User: The target is a polyketide cyclase from Streptomyces.

Target sequence: MGEFVNTVNIDIERGARTIYDYVATPRNWKGTHPVTYDVGGDVSAPAAAGAAWQEFVRSKAYDKTLNWRCTKAVPAKQWTIESADPFEPYPCEITYTFEELGPERTTFTRTLRVPFAGEENPISAEHIEQVERDSPEYLKKVKNLMEQGR

Starting binder: DSSSESRSSFLRLLREFLKAFLSANRSSNRDAAAIRSYELTVRLSNGDSLSFRVDDDGSARVDYRFLR

Co-folded model of the target and the binder:
């Protein structure tokens, strides 16, 4: 079993629960994540394990509907979601983790994992480039929003 | 040679990742918004792997394993 893994983290001057409540609420992806055009479903609160929703992506490479499901939700600690859509036919998993360095200082980490079978990386260079460009931009936007808000 | 082709494919991915990372860090206030660390790993089913990591001190590491 092979895998593609991308991990990016950033320090944010805010408590972990505040960050968690923002990023685990899919409505907030619109306006924060570079390619999220909109979201559908019950998206106005942090998603609990078992919750499902849609993300409507608009990017230079494609427009697509991604179906997400939350598989683990531990407030202020971990939030894990999965979809079969962005890397079809391979499932993908995104995990947010939060490490408090102090009451108003948190390391926010986003990990994307795509398991696959085969002796070659099946994921296109264009798709990887989009993910690699967008993930740091998303984290920086979250940091700016969390730090500018009181 | 499939090993040589795999290494060439990994080097293209590494180049694209570095470009994206540097672009993202140049487009914002570096002091306020700099990424703390960035890591990519690709592991193949035969155990071959490439890992790339950049930290906020500017250091970069490339680790690889090719079993043939």
């Amino acid at each position: 079993m092979g895998e593609f893994v991308n991990t990016v983290n950033i320090d944010i001057e805010r408590g972990a629960r505040t960050i968690y409540d923002y990023v685990a609420t899919p409505r907030n992806w619109k306006g924060t994540h570079p390619v999220t055009y909109d979201v559908g479903g019950d998206v106005s609160a942090p998603a609990a394990a078992g919750a499902a929703w849609q993300e409507f992506v608009r990017s230079k490479a494609y427009d697509k509907t991604l179906n997400w499901r939350c598989t683990k939700a531990v407030p202020a600690k971990q939030w894990t979601i999965e979809s079969a859509d962005p890397f079809e036919p391979y499932p993908c998993e995104i995990t947010y983790t939060f490490e408090e360095l102090g009451p108003e200082r948190t390391t926010f980490t986003r990990t994307l994992r795509v398991p696959f079978a085969g002796e070659e990386n099946p994921i296109s260079a264009e798709h990887i480039e989009q993910v690699e460009r967008d993930s740091p931009e998303y984290l920086k936007k979250v940091k700016n929003l969390m730090e500018q808000g009181r | 040679d499939s090993s040589s082709e795999s290494r060439s494919s990994f080097l293209r991915l590494l180049r694209e990742f570095l470009k994206a990372f540097l672009s993202a860090n140049r487009s914002s206030n570096r002091d306020a918004a700099a990424i703390r660390s960035y890591e990519l790993t690709v592991r193949l089913s035969n155990g071959d792997s490439l890992s790339f990591r950049v930290d906020d001190d500017g250091s970069a590491r490339v680790d690889y394993r090719f079993l043939r």

Expert: All structures and binding effects here are computed, so experiments might show something different.

User: What does A24->R do in the binder's helix?

Expert: Predicted binding is essentially unchanged. A24 has no lasting contact, while arginine reaches the backbone of target E132 with a hydrogen bond. That bond may only offset the cost of ordering a long, flexible side chain. The binder keeps A24.

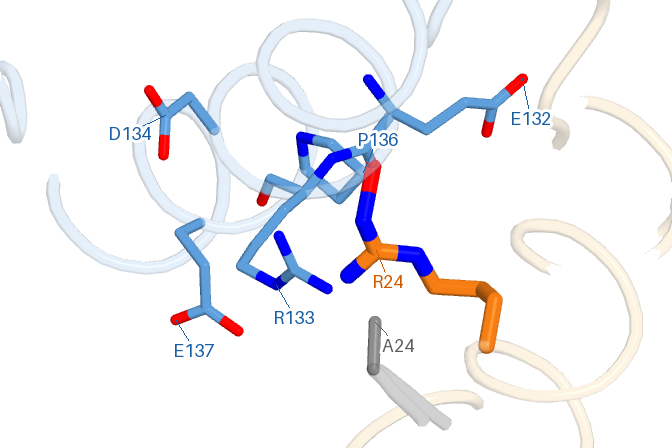
A24->R near target E132, R133 and P136, with the old binder overlaid on the new pose: old side chain gray, new one orange, target residues blue. The close-ups each come from a single predicted structure, whose polar contacts are dashed; the description keeps to bonds found in a majority of the models.

User: And Y38->Q, in the binder's first strand?

Expert: It is expected to enhance affinity. Tyrosine lies against target V8, E132 and P136 and hydrogen-bonds to E132. Glutamine preserves all that and adds hydrogen bonds to N6 and the E132 backbone. Its slimmer, flexible amide seems well suited to bridging the target's strand and helix. This becomes the best design so far.

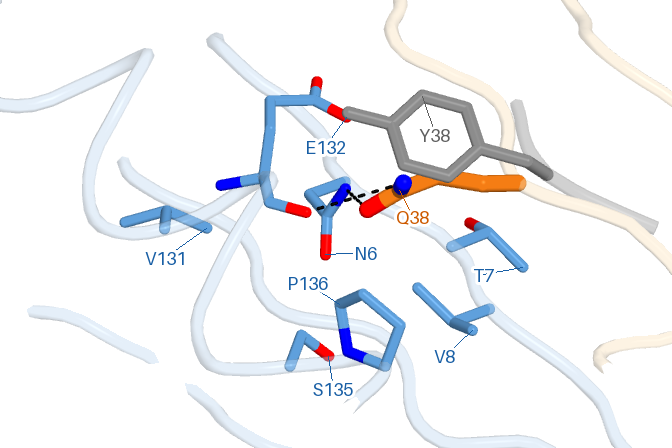
Y38->Q among target N6, V8, E132 and P136.

User: What about S23->R, in the helix?

Expert: The substitution is predicted to be tolerated, without a gain. Serine's hydrogen bond to target E129 becomes a salt bridge with the same residue. Trading one polar link for another probably changes little, so S23 stays.

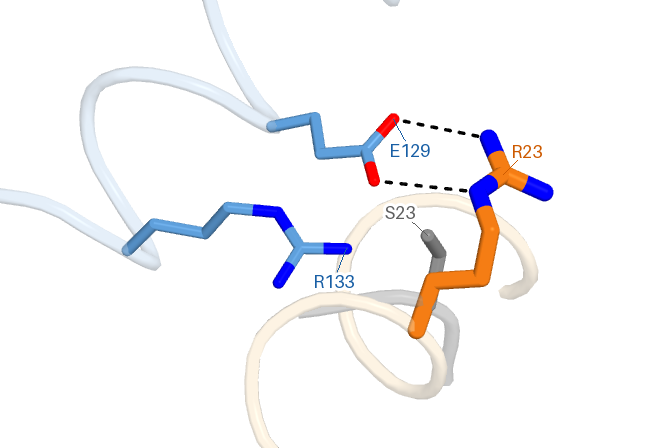
S23->R beside target E129 and R133.

User: Suppose a round combines S6->R, E39->R and V54->A.

Expert: That binder is predicted to bind more tightly, and all three carry into the best design so far. Neither R6 in the helix nor A54 in the second strand has a steady target contact, and R39 pairs with the backbone of target T7 just as E39 does. Elsewhere, binder F17, L40 and V42 gain contacts with target A125, I128 and F116, respectively, while Q38 loses its bond to N6. Added positive charge might suit this acidic target, but no single substitution can be credited.

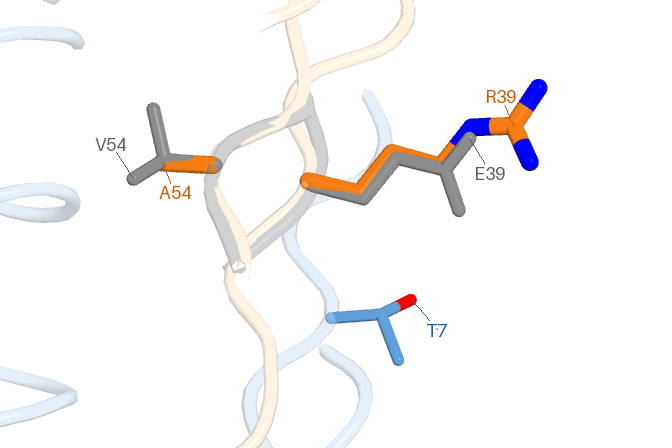
E39->R and V54->A, with target T7.

User: How does L13->F fare in the helix?

Expert: It brings a large predicted loss. Leucine rests against target P122, whereas phenylalanine finds no stable partner, and binder A24 and L40 lose their contacts with target R133 and I128. The rigid ring may disturb how the helix sits. L13 remains.

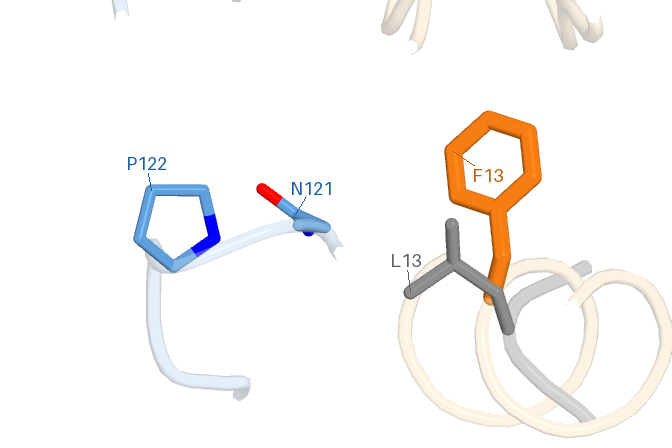
L13->F near target N121 and P122.

User: What happens with R36->K and S37->E in the first strand?

Expert: Predicted binding is weaker, so neither is kept. Both positions still bond to target N9 through their backbones, and lysine retains the salt bridge with D11, but arginine's hydrogen bond to T107 disappears. Glutamate adds negative charge without a new partner. Either change could be responsible.

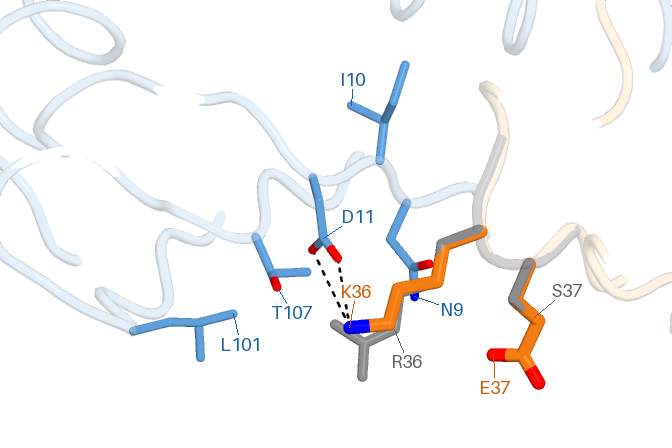
R36->K and S37->E near target N9, D11 and T107.

User: And F17->P, I35->D and R39->E together?

Expert: They are expected to reduce affinity sharply and are dropped. In the helix, F17 covers target P122, A125 and I128; proline reaches only I128 and tends to disrupt helices. Loop residue I35 nestles among target V8, I10, P136 and K140, but aspartate leaves that site and lies near the like-charged D11. E39 keeps the backbone pairing with target T7, while binder R36 loses its pairing with N9. Lost hydrophobic contact is a plausible cause, though the effects cannot be separated.

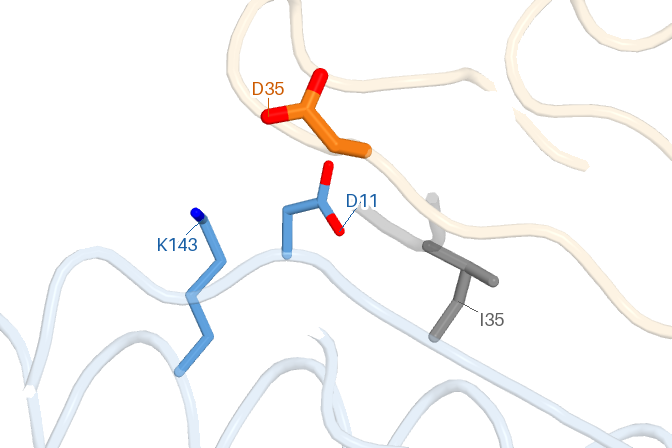
I35->D near target D11 and K143, with the old binder overlaid on the new pose.

User: What do F21->I and D31->S do?

Expert: The pair is predicted to be severely damaging, and no reliable bound arrangement emerges. In the best design so far, helix residue F21 leans on target E132, and loop residue D31 forms a salt bridge with K140. Losing the ring or the charge could matter, but there are no trustworthy new contacts to judge by. Both originals stay.

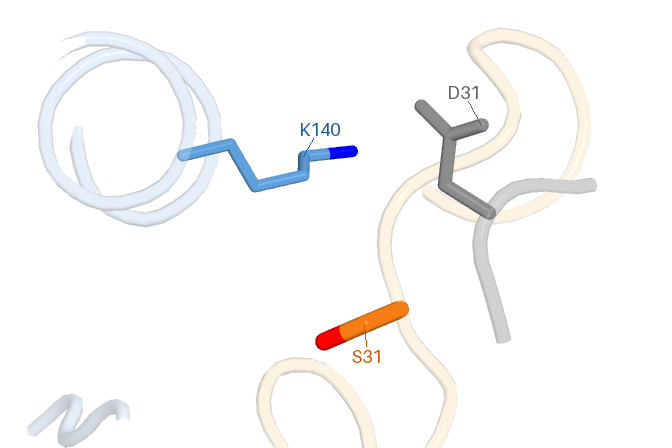
D31->S near target K140, with the variant overlaid on the earlier design's pose.

User: How about A20->I with L44->G?

Expert: This variant is predicted to bind far more weakly and is set aside. In the helix, isoleucine adds target I128 to alanine's contact with E129, yet binder F17, F21 and S23 each lose a contact, perhaps through crowding. At the first strand's end, glycine gives up leucine's contact with target F116 and only grazes G2 and E119. This round cannot divide the loss between them.

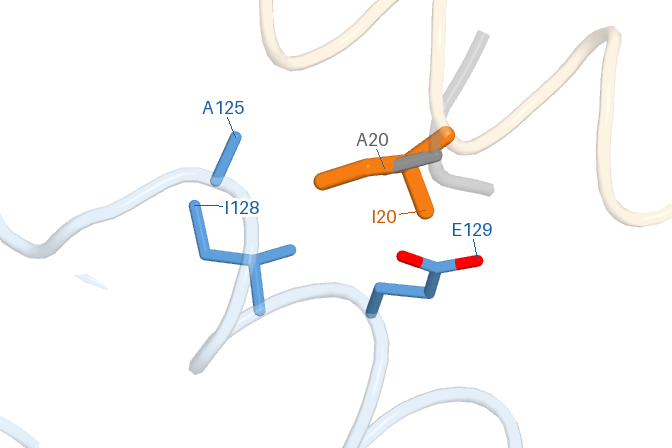
A20->I beside target A125, I128 and E129.

User: What is the effect of S27->W in the helix?

Expert: Predicted binding is much weaker, with no dependable placement of the binder. Serine only brushes target R133. There may be too little room for tryptophan against the target's helix, although the contacts cannot confirm this. S27 is retained.

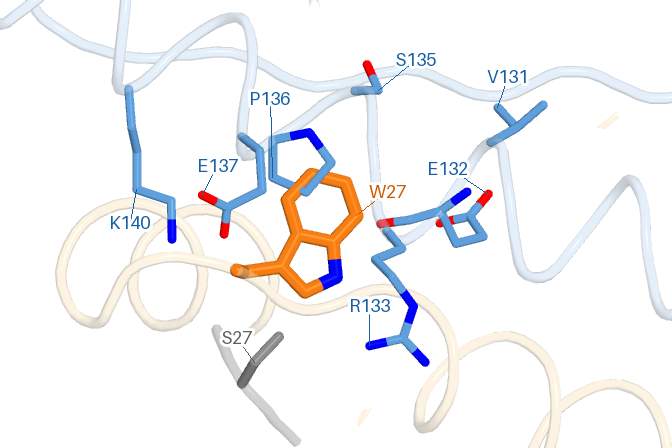
S27->W near target R133, P136 and E137, with the variant overlaid on the earlier design's pose.

User: And S37->Y in the first strand?

Expert: A steep predicted loss follows. Tyrosine keeps the backbone bonds to target N9 and adds contact with T7 and N9. Farther away, however, binder F17 loses target A125, V42 loses F116, and S45 loses its bond to G2. The local contacts don't explain the result; a larger residue may shift the binder slightly. S37 stays.

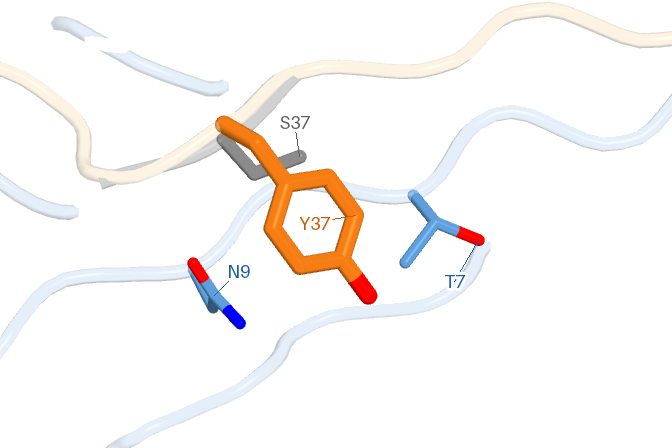
S37->Y beside target T7 and N9.

User: What about D31->E, R36->E and L40->V?

Expert: Together they are expected to reduce affinity greatly, leaving no credible bound structure. Beforehand, binder D31 pairs with target K140, R36 pairs with D11, and strand residue L40 touches F4, I128 and E132. Glutamate at 36 could repel target D11, but the longer acid at 31 and the shorter, branched valine may also contribute. None is adopted.

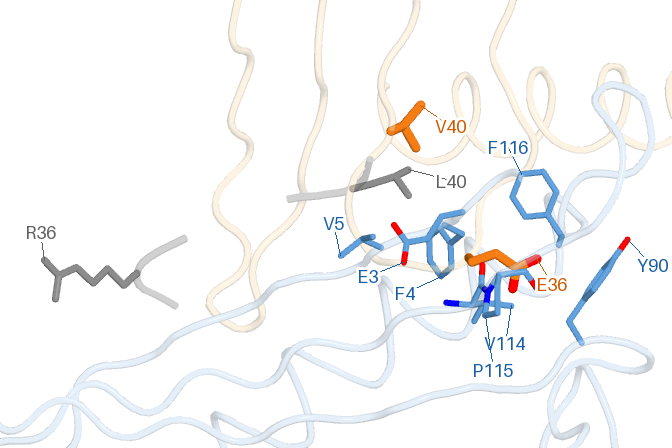
R36->E and L40->V, with target F4, V5 and F116 and the variant overlaid on the earlier design's pose.

User: How does a round with E16->K, F21->Y and R43->A turn out?

Expert: Predicted binding is far weaker, again without a reliable placement, so all three are discarded. In the helix, E16 only skims target A125, while F21 contacts E132. Strand residue R43 has both backbone pairing and a salt bridge with target E3, and alanine cannot supply that bridge. Both variants that alter F21 fare poorly, but each carries other changes.

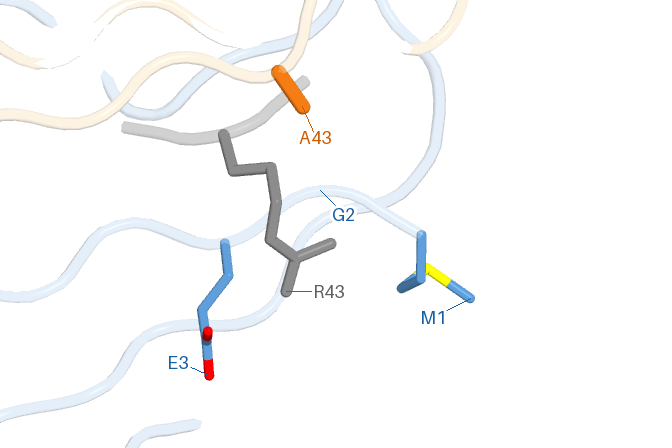
R43->A near target M1, G2 and E3, with the variant overlaid on the earlier design's pose.

User: What do R36->L and L40->S do in the first strand?

Expert: The combination is predicted to be advantageous and becomes the best design so far. L36 gives up arginine's links to target D11 and T107, but keeps the N9 backbone pairing and lies along N9, I10 and D11. S40 exchanges leucine's contacts with target F4, I128 and E132 for hydrogen bonds to N6 and E132. Binder F21 and S23 also gain hydrogen bonds to target E132 and R133, respectively, though Q38 loses one to E132. A small hydroxyl may suit this polar spot, but its contribution cannot be separated from leucine's.

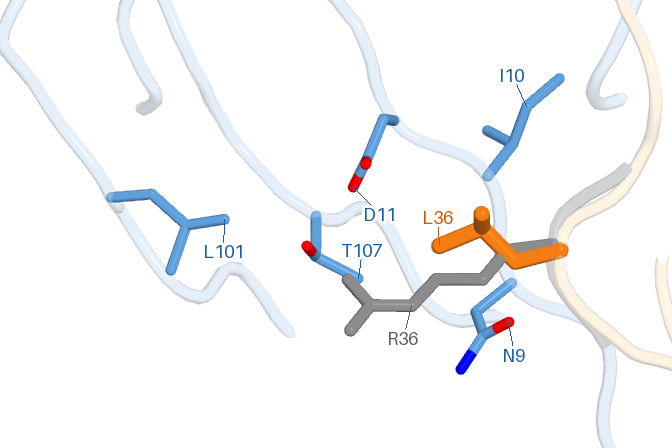
R36->L beside target N9, I10, D11 and T107.

User: And A34->G in the loop?

Expert: No real change in affinity is predicted. Alanine hardly reaches target I10, and glycine makes only faint contact with I10 and D11, so the methyl group seems to contribute little. A34 is kept.

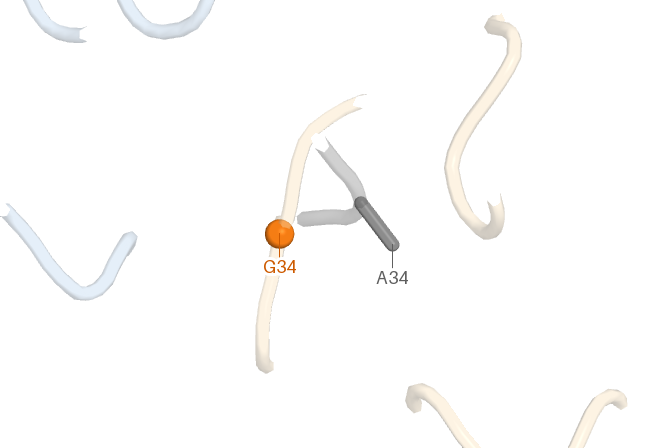
A34->G, with no target residue close enough to be drawn.

User: What does L44->G do on its own?

Expert: It is predicted to be highly damaging. Contact with target F116 again gives way to glancing contact with G2 and E119. Binder F17 also loses target A125, and S23 loses its bonds to R133. Leucine probably anchors this end of the strand, and glycine's flexibility may loosen it further. This could account for the earlier loss alongside A20->I. L44 stays.

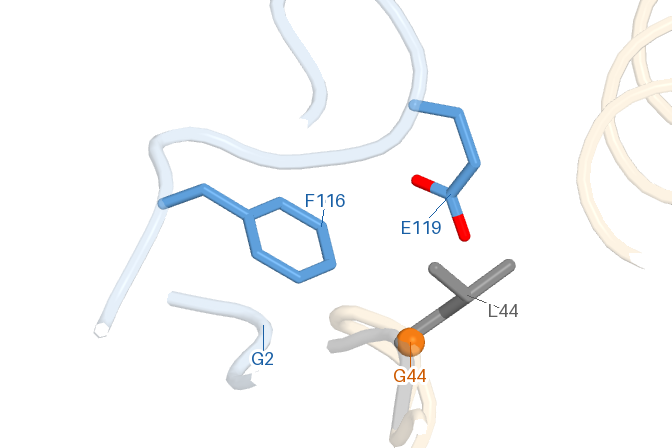
L44->G near target G2, F116 and E119.

User: Which design is best overall?

Expert: The one carrying S6->R, R36->L, Y38->Q, E39->R, L40->S and V54->A, which is predicted to bind far more tightly than the starting binder.

Final sequence: DSSSERRSSFLRLLREFLKAFLSANRSSNRDAAAILSQRSTVRLSNGDSLSFRADDDGSARVDYRFLR

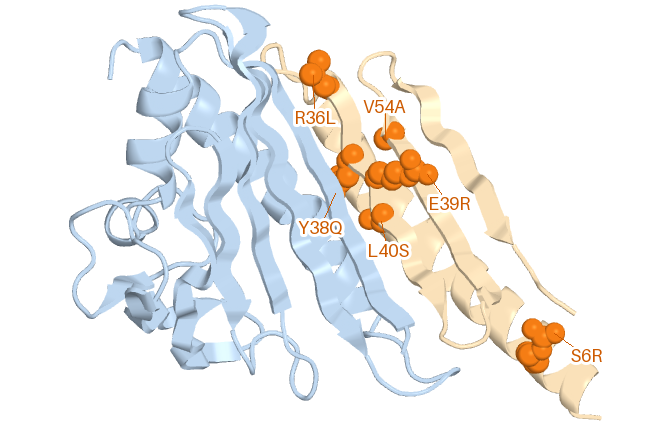
The final complex, with the target pale blue, the binder pale orange and side chains that differ from the start as orange spheres.

User: What does this target want from a binder?

Expert: The predictions favor a strand, binder residues 36 to 43, whose backbone pairs with target E3, V5, T7 and N9. They favor glutamine at 38 and, in combination with L36, serine at 40, both offering hydrogen bonds around target N6 and E132.

Hydrophobic side chains flank that strand: binder L44 against target F116, and I35 among V8, I10 and P136. The binder's helix places F17 on target A125 and I128, F21 on E132, and S23 beside E129 and R133, while R43 pairs with target E3. Of these, L44 has the clearest individual support.

The predictions argue against bulky aromatics at binder positions 13, 27 and 37, and against glycine at 44. Acids at 35 to 37 and proline at 17 also look unfavorable, though they appear only in combinations. Arginine at 23 or 24 adds a polar link without a predicted gain, so an extra contact alone does not make a better design.